# Nanobody mutations against the PanD regulatory factor

Target, the PanD regulatory factor from Plesiomonas (possibly a single domain): MKLTIERLAQPSTAEMADLLKIWPQQSATQLQQRLANAEILLVARFNDHLLAGLWVTRDGHRGQIQQLQVRPVTRRRGVGRYLLEQTPLLVPEISVWEMDVRTAEAPTELTAFLHACGWQARDANSWCPMTA

Starting nanobody, numbered sequentially along the chain: QVQLVESGGGVVQAGGSLRLSCAASGSIDDIDVLAWYRQAPGNVRRLVAAIVIRDGWTNYEDSVRGRFTISRDNAENTVSLQMNSLKPEDTAIYYCNVIGDSYGGPSDDDSWGQGTQVTVSS

Backbone model:
């Protein structure tokens, strides 16, 4: 059994059901609208289920990661870290990465997680990979 | 997997201090991030402080910044939460858990300890 990270453009019905467990405050219509608006969806798959995801908004060569979420039922440590590590490889058109932490639901948790993953604060509101 | 047990709660008057302890059954060095959470009656469990185990980096919720200090003690394989200048609004059950690599912290489905009650009377 293998954890895979995928760029997902057209979720199946089963995949959409998993996405609503990742983001339970969203509706299927809202998620489909984000894809129609060219937002990029990356997901972590294990045993044919989506366990985690994030959204990327792109402006030229710059990308902002948004709404990183891992389903609370997973026993797999490393899902969120692996998702972050694989994201640049799956979106090669982006060379400058950032994450806005100010509007996150749990900024203190997110920043501790990002620090542990080798990200650093760029300013009061945004974080970037150490080598960016 | 490392098991975590909370202790050190009690009843204290406003302005007082308490020190909570999170004891690990295995090596704490296997943990990426350890955090203290609290849950007041009728509310969701919320993070109050976090420490990155590898390098000791810390962060705090605004409501406790400057009053609470999270720290690790390698000799005792523990992480502590020093709580000073306590207020009635700090009354809650306090829990420690790992953040691991999950954004949003552990779920209600993750393994939580029984917690330790902190009651601040005015």
């Amino acid at each position: 059994m293998k954890l895979t990270i995928e760029r997902l453009a057209q979720p199946s019905t089963a995949e959409m059901a998993d996405l609503l467990k990742i983001w339970p405050q969203q509706s299927a219509t809202q998620l489909q609208q984000r894809l129609a608006n060219a937002e990029i969806l990356l997901v972590a798959r294990f045993n044919d289920h989506l366990l985690a995801g994030l959204w990327v908004t792109r402006d030229g060569h710059r990308g902002q990661i948004q709404q990183l979420q891992v389903r609370p039922v997973t026993r797999r440590r490393g899902v969120g870290r692996y998702l972050l590590e694989q994201t640049p490889l799956l979106v090669p058109e982006i060379s400058v990465w950032e994450m806005d932490v100010r509007t996150a639901e749990a900024p203190t948790e997110l920043t501790a997680f990002l620090h542990a993953c080798g990200w650093q604060a760029r300013d009061a509101n945004s974080w970037c990979p150490m080598t960016a | 997997q490392v098991q975590l047990v909370e202790s050190g709660g009690g009843v204290v008057q406003a302005g007082g201090s308490l020190r909570l302890s999170c004891a690990a059954s295995g090596s704490i060095d296997d943990i990426d991030v350890l955090a203290w959470y609290r849950q007041a009656p009728g509310n969701v469990r919320r993070l109050v402080a976090a420490i990155v185990i590898r390098d000791g980096w810390t962060n705090y919720e605004d409501s406790v910044r400057g009053r609470f200090t999270i720290s690790r003690d390698n000799a005792e394989n523990t992480v502590s939460l020093q709580m000073n200048s306590l207020k009635p609004e700090d009354t809650a059950i306090y829990y420690c858990n790992v953040i691991g690599d999950s954004y949003g912290g552990p779920s209600d489905d993750d393994s939580w300890g029984q917690g330790t009650q902190v009651t601040v009377s005015s």

All structures and all gains, losses and neutral effects described here are computed, not measured.

## Gly100Phe + Tyr103Val

In the binder's CDR3, Gly100 grazes target Phe113, and Tyr103 rests on target Ala106 and Leu110. The variant's predicted grip neither tightens nor loosens, so the starting design remains the reference, the best so far. Phe100 reaches target Arg77 and Val103 meets target Leu68, apparently an even trade.

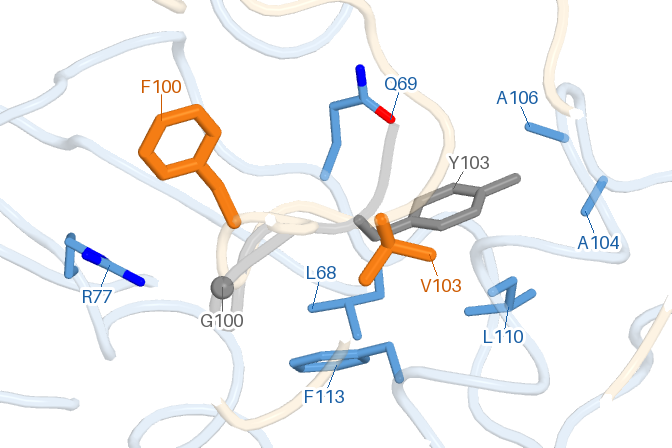
Gly100Phe + Tyr103Val near target Leu68, Arg77 and Leu110, with old side chains gray, new ones orange and target residues blue. Each close-up shows one of several predicted models, with close polar atoms joined by dashes; some don't hold up in repeat predictions, and the text doesn't count them.

## Trp57Arg + Tyr103Pro

Trp57 in CDR2 covers target Thr111, Ala112, His115 and Trp127, while Tyr103 touches target Ala106 and Leu110. Owing to this pair, the modelled complex weakens sharply. Pro103 finds hydrophobic partners, but Arg57 holds only target His115, and binder Asp55 loses its hydrogen bond there. Losing the broad indole face may contribute.

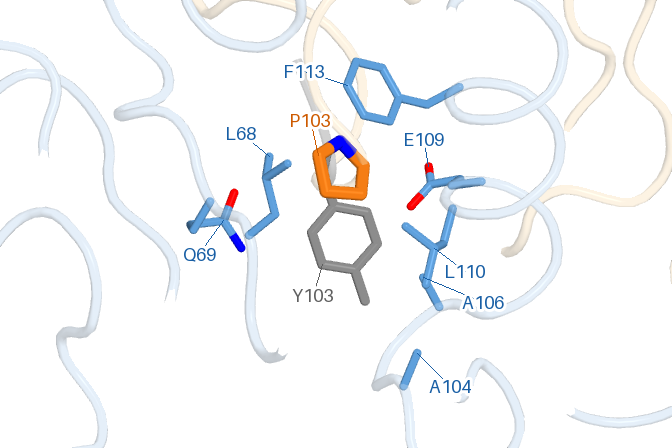
Tyr103Pro beside target Leu68, Leu110 and Phe113.

## Asp32Tyr + Trp57Asn

Asp32 in CDR1 forms a salt bridge with target Arg81, and Trp57 lies against the target helix around Ala112. Predicted binding verdict: much worsened. The variant has no reliable docked structure, so contacts cannot explain the loss.

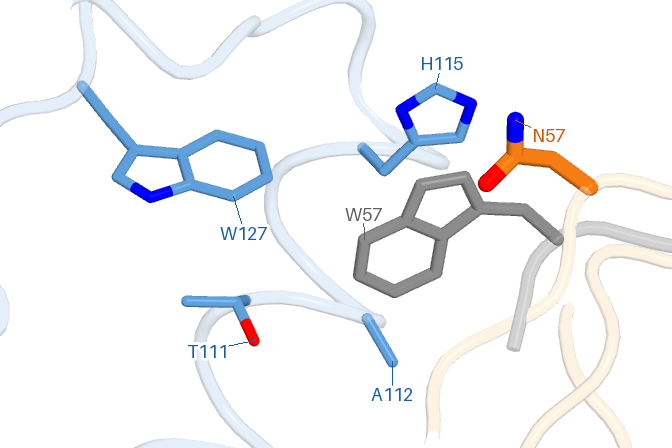
Trp57Asn with target Thr111, Ala112, His115 and Trp127.

## Asp32Phe + Gly100Leu

Asp32 pairs with target Arg81, and Gly100 only skims target Phe113. The predicted grip tightens, and this variant becomes the reference. Phe32 settles against target Arg81, Phe113, Ala116 and Cys117, while Leu100 lines the target's Arg76–Gly78 loop. The added nonpolar contact probably outweighs the lost salt bridge, though neither mutation is tested alone.

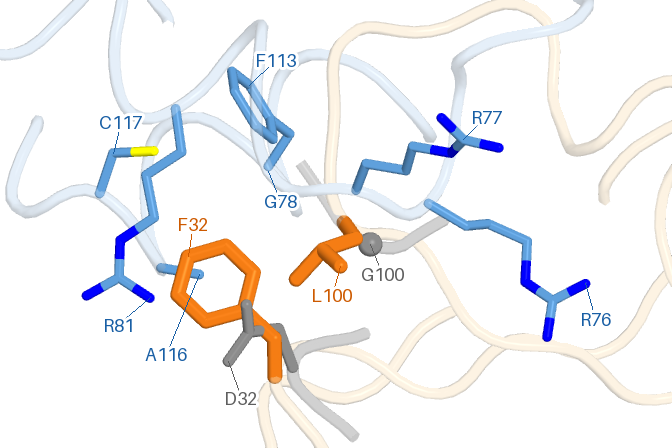
Asp32Phe + Gly100Leu with target Arg76, Arg77, Arg81, Phe113 and Ala116.

## Phe32Trp + Val52Met + Gly105His

Phe32 occupies the patch by target Phe113, Val52 in CDR2 touches target Ala112, His115 and Ala116, and the backbone of Gly105 in CDR3 hydrogen-bonds to target Glu109. With these mutations, the computed complex weakens greatly. No dependable binding mode emerges. Every replacement is larger, so crowding is plausible.

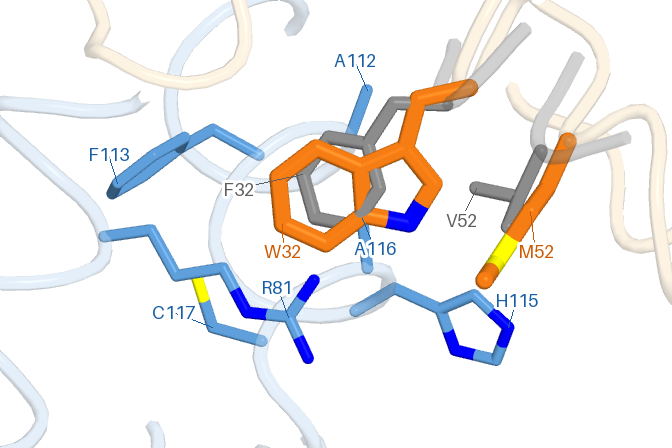
Phe32Trp + Val52Met near target Arg81, Phe113, His115 and Ala116.

## Trp57Tyr + Asp101Glu + Tyr103Leu

Trp57 spans its helix patch, Asp101 in CDR3 hydrogen-bonds to the backbone of target Arg76, Val79 and Gly80, and Tyr103 now touches target Glu105 and Glu109. Predicted verdict: far worse binding. Glu101 swaps its backbone bonds for a salt bridge with target Arg77, Tyr57 keeps only target His115, and Leu103 meets target Phe113. The new charge pair seems unable to offset the losses.

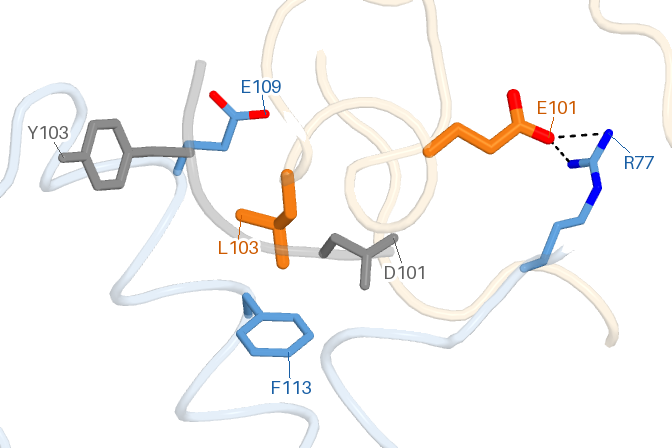
Asp101Glu + Tyr103Leu with target Arg77, Glu109 and Phe113, the old binder laid onto the new pose.

## Asp101Gly + Ser102Gly + Ser111Asp

In CDR3, Asp101 bonds to the target's Arg76–Gly80 loop, Ser102 touches target Leu68, and Ser111 brushes target Arg76. The modelled grip tightens, making this the new reference.

The pose shifts. Both glycines make only light contact, while Asp111 forms a salt bridge with target Arg76. Binder Val2 also bonds to that arginine, Leu100 reaches target Val70, and Tyr103 reaches target Gln67. The glycines may let CDR3 reseat, but their effect cannot be separated from that of the new charge.

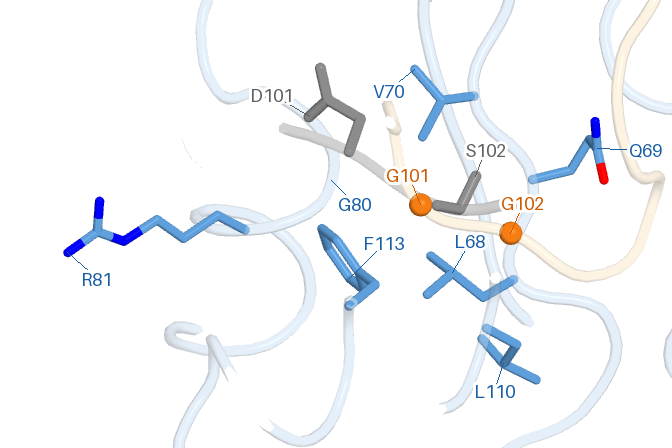
Asp101Gly + Ser102Gly near target Leu68, Val70, Gly80 and Phe113.

## Val33Tyr + Ala50Ile + Val52Phe

Val33 in CDR1 rests on target Ala112, which Ala50 in CDR2 grazes, and Val52 meets target His115 and Ala116. Owing to these mutations, the predicted complex weakens severely. Its placement is uncertain; the bulkier side chains may not fit against so close a helix.

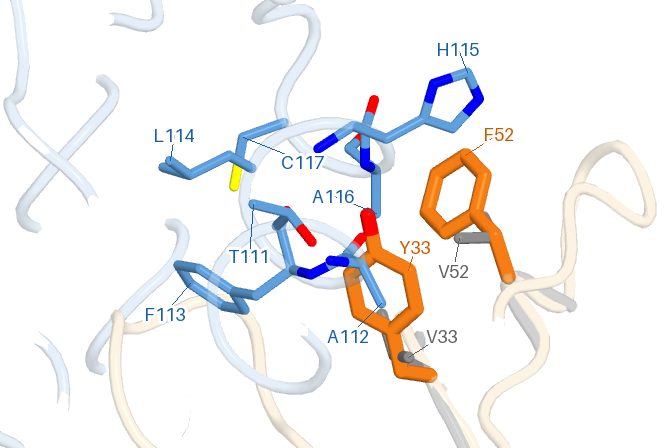
Val33Tyr + Val52Phe by target Ala112, His115 and Ala116, the variant laid onto the earlier design's pose.

## Trp57Leu + Asn97Asp

Trp57 covers target Thr111, Ala112 and His115, and Asn97 in CDR3 hydrogen-bonds to target Arg76. Computed binding verdict: greatly worsened. Although aspartate could in principle pair with arginine, no trustworthy pose results, and the cause stays unresolved.

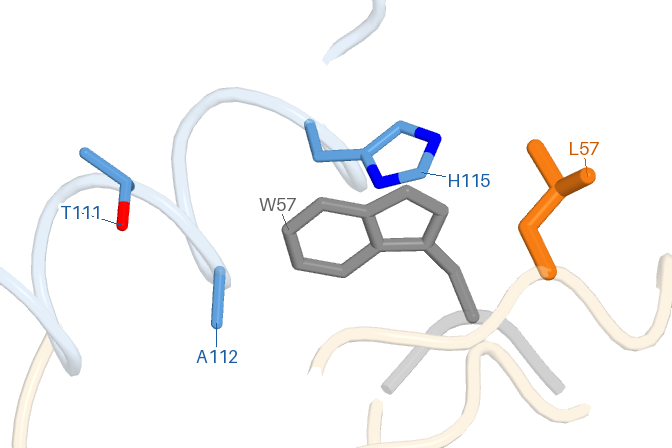
Trp57Leu with target Thr111, Ala112 and His115.

## Asp55Lys + Pro106Ile + Asp111Gly

Asp55 in CDR2 hydrogen-bonds to target His115, Pro106 in CDR3 skims target Glu109, and Asp111 pairs with target Arg76. The predicted grip loosens drastically. Ile106 gains a backbone bond to target Glu109, but Lys55 and Gly111 hardly engage. Binder Val2 and Asn97 also release target Arg76, suggesting that removing the acids costs polar anchoring at both sites.

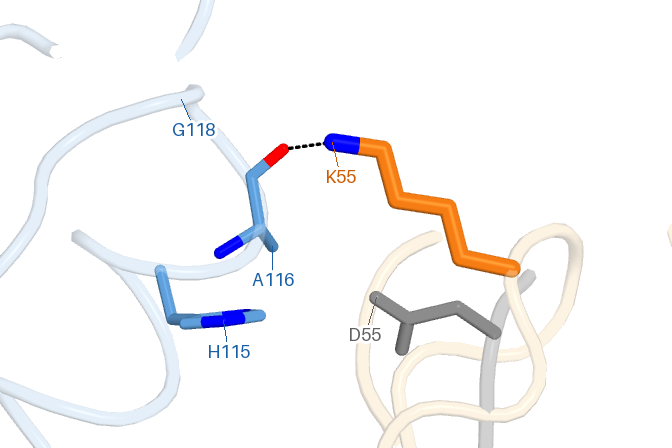
Asp55Lys near target His115, Ala116 and Gly118.

## Trp57Tyr + Gly101Asp

Trp57 lies along the target helix, and Gly101 lightly touches target Val70 and Phe113. With this pair, the modelled complex weakens. Asp101 bonds extensively to the target's Arg76–Gly80 backbone, yet binder Val2 and Asn97 lose target Arg76, and Tyr57 retains only target His115. The new hydrogen bonds apparently do not repay those losses.

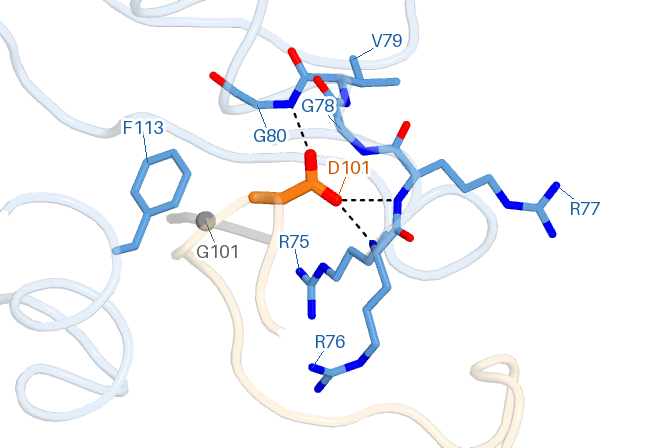
Gly101Asp against the target's Arg75–Gly80 loop.

## Gly101Ala + Asp109Glu

Gly101 sits near target Val70 and Phe113, and Asp109 in CDR3 leans on target Pro72. Predicted verdict: worsened binding. Ala101 touches target Leu68 and Phe113, Glu109 finds no lasting partner, and the pose moves, taking binder Val2, Asn97 and Val98 off target Arg76. Even a methyl group at 101 may disturb the loop, though Glu109 could also be responsible.

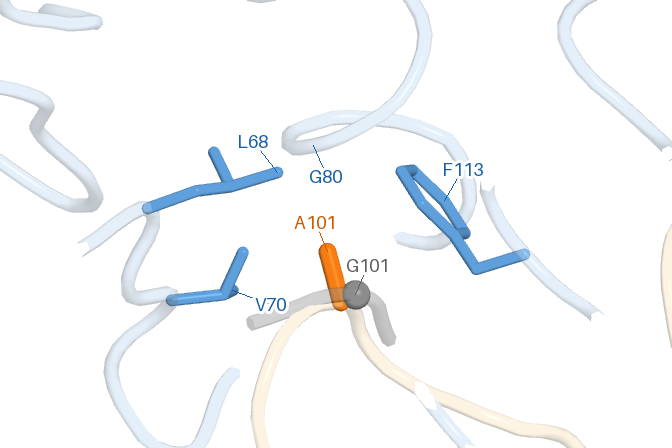
Gly101Ala with target Leu68, Val70, Gly80 and Phe113.

## Leu100Gly + Gly102Ser + Asp111Ser

Leu100 contacts target Val70 and Arg76, Gly102 skims target Leu68, Gln69 and Leu110, and Asp111 holds target Arg76. With these starting residues restored, the expected grip loosens greatly. Ser102 touches target Val70, but positions 100 and 111 disengage, and in the shifted pose binder Tyr103 loses its backbone bond with target Leu68. Gly101 thus seems insufficient without these partners.

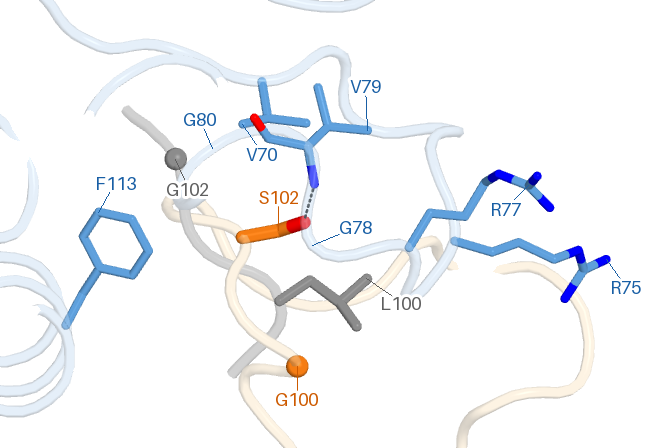
Leu100Gly + Gly102Ser near target Val70, Arg77 and Phe113, the old binder laid onto the new pose.

## Ile99His + Gly102Gln + Gly104Lys

In CDR3, Ile99 rests on target Glu109 and Phe113, Gly102 lies near target Leu68, and the Gly104 backbone bonds to target Gln69. Owing to these mutations, the computed complex weakens sharply. His99 hydrogen-bonds to target Glu109 but leaves Phe113, Gln102 makes only faint contact, and Lys104 moves to target Glu105. The loop probably suffers from losing both nonpolar contact and glycine flexibility.

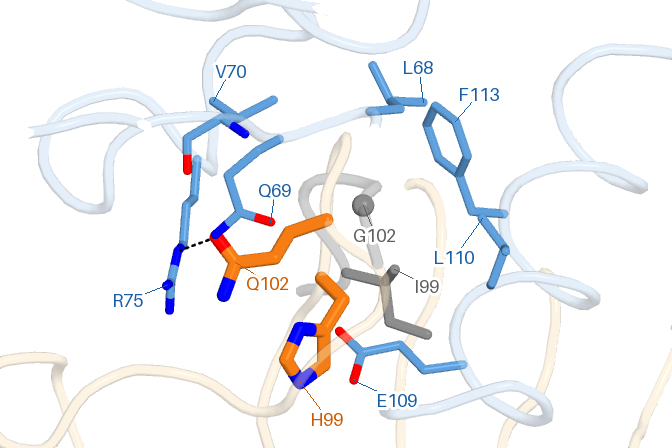
Ile99His + Gly102Gln near target Gln69, Val70, Glu109 and Phe113.

## Asp55Met + Gly105Pro

Asp55 bonds to target His115, and Gly105 brushes target Glu105, Ala106 and Glu109. Predicted binding verdict: much worsened. There is no credible docked model to inspect. Methionine cannot reproduce a carboxylate's hydrogen bonding and proline restricts the backbone, so either could contribute.

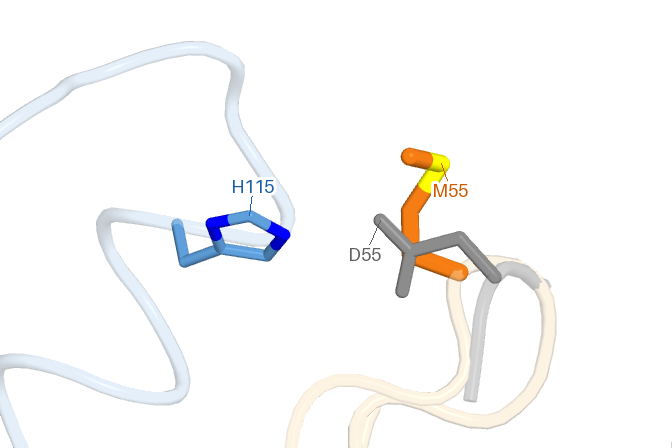
Asp55Met beside target His115, the variant laid onto the earlier design's pose.

## Ile99Tyr + Tyr103Lys + Asp110Asn

Ile99 contacts target Glu109 and Phe113, and Asp110 in CDR3 grazes target Pro72. Tyr103 nestles among target Gln67, Leu68, Met99, Thr103, Ala104 and Leu110, and bonds to the backbone of target Leu68, Asp100 and Glu105. The modelled grip loosens markedly. Tyr99 keeps the isoleucine's partners, but the pose shifts and neither Lys103 nor Asn110 holds a stable contact. Vacating the tyrosine's partly hydrophobic pocket is the likeliest cost.

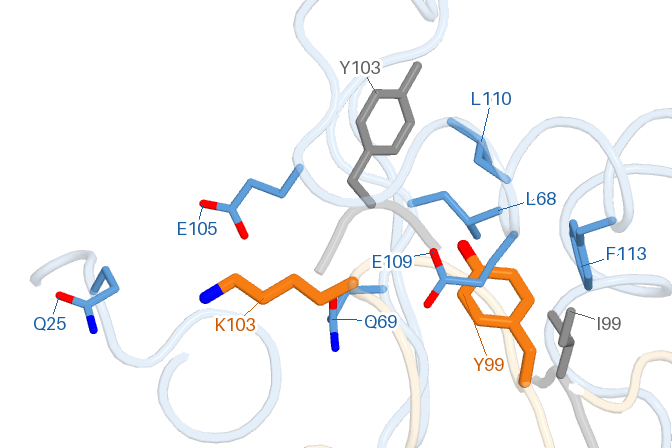
Ile99Tyr + Tyr103Lys near target Leu68, Glu105, Leu110 and Phe113.

## Trp57Phe + Gly101Asp

Trp57 covers target Thr111, Ala112 and His115, while Gly101 skims target Val70 and Phe113. With these mutations, the predicted complex weakens. Phe57 keeps only target His115. Asp101 again bonds to the target loop's backbone, as the pose shifts and binder Val2 and Asn97 release target Arg76. The resemblance to Trp57Tyr + Gly101Asp suggests the same unfavorable trade.

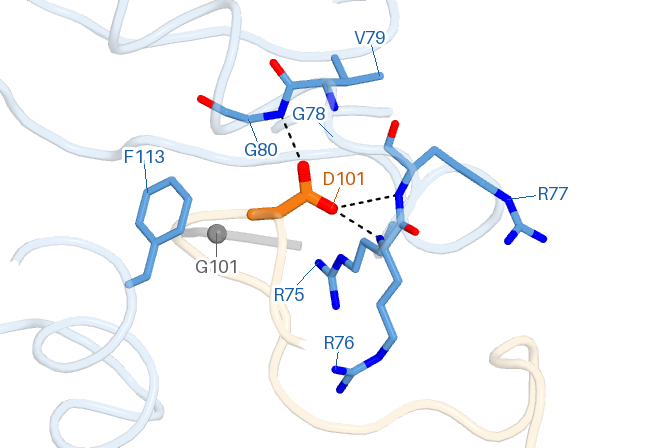
Gly101Asp with target Arg76, Arg77, Val79 and Gly80.

## The resulting design

The best design carries Asp32Phe + Gly100Leu + Asp101Gly + Ser102Gly + Ser111Asp. It is predicted to bind far better than the start, with a confidently modelled interface.

Final sequence: QVQLVESGGGVVQAGGSLRLSCAASGSIDDIFVLAWYRQAPGNVRRLVAAIVIRDGWTNYEDSVRGRFTISRDNAENTVSLQMNSLKPEDTAIYYCNVILGGYGGPSDDDDWGQGTQVTVSS

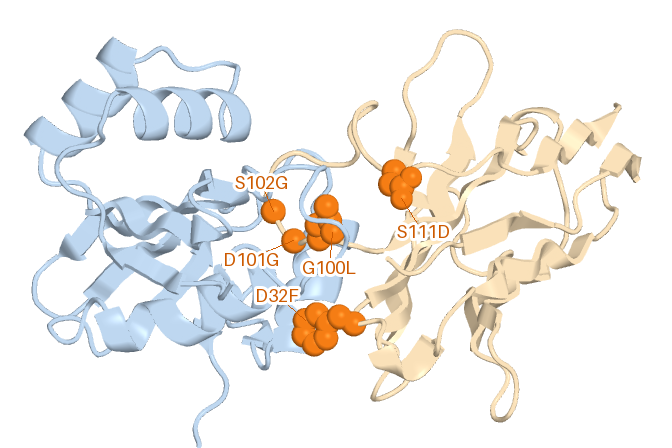
The final complex, target pale blue and binder pale orange, with side chains that differ from the start as orange spheres.

## What the predictions favor

Along the target's Thr108–Cys117 helix, the predictions favor nonpolar binder residues: Phe32, compact Val33 and Val52, Ile99 and the broad ring of Trp57. Binder Tyr37, Asp55 and Glu61 add hydrogen bonds to target Glu109, His115 and Thr108, respectively.

At target Arg76, they favor an acid at binder position 111, supported by Asn97 and Leu100. Glycines at binder positions 101 and 102 appear to help Tyr103 enter the pocket by target Leu68 and Leu110. In that pose the tyrosine looks important, although valine is tolerated in the starting design alongside Phe100.

Mutations to avoid include replacing Trp57 or Asp55, enlarging positions 33, 50 and 52, and adding side chains to the final design's glycines at 101, 102, 104 and 105. All occur only in combination with other mutations, so blame for any single one remains an inference.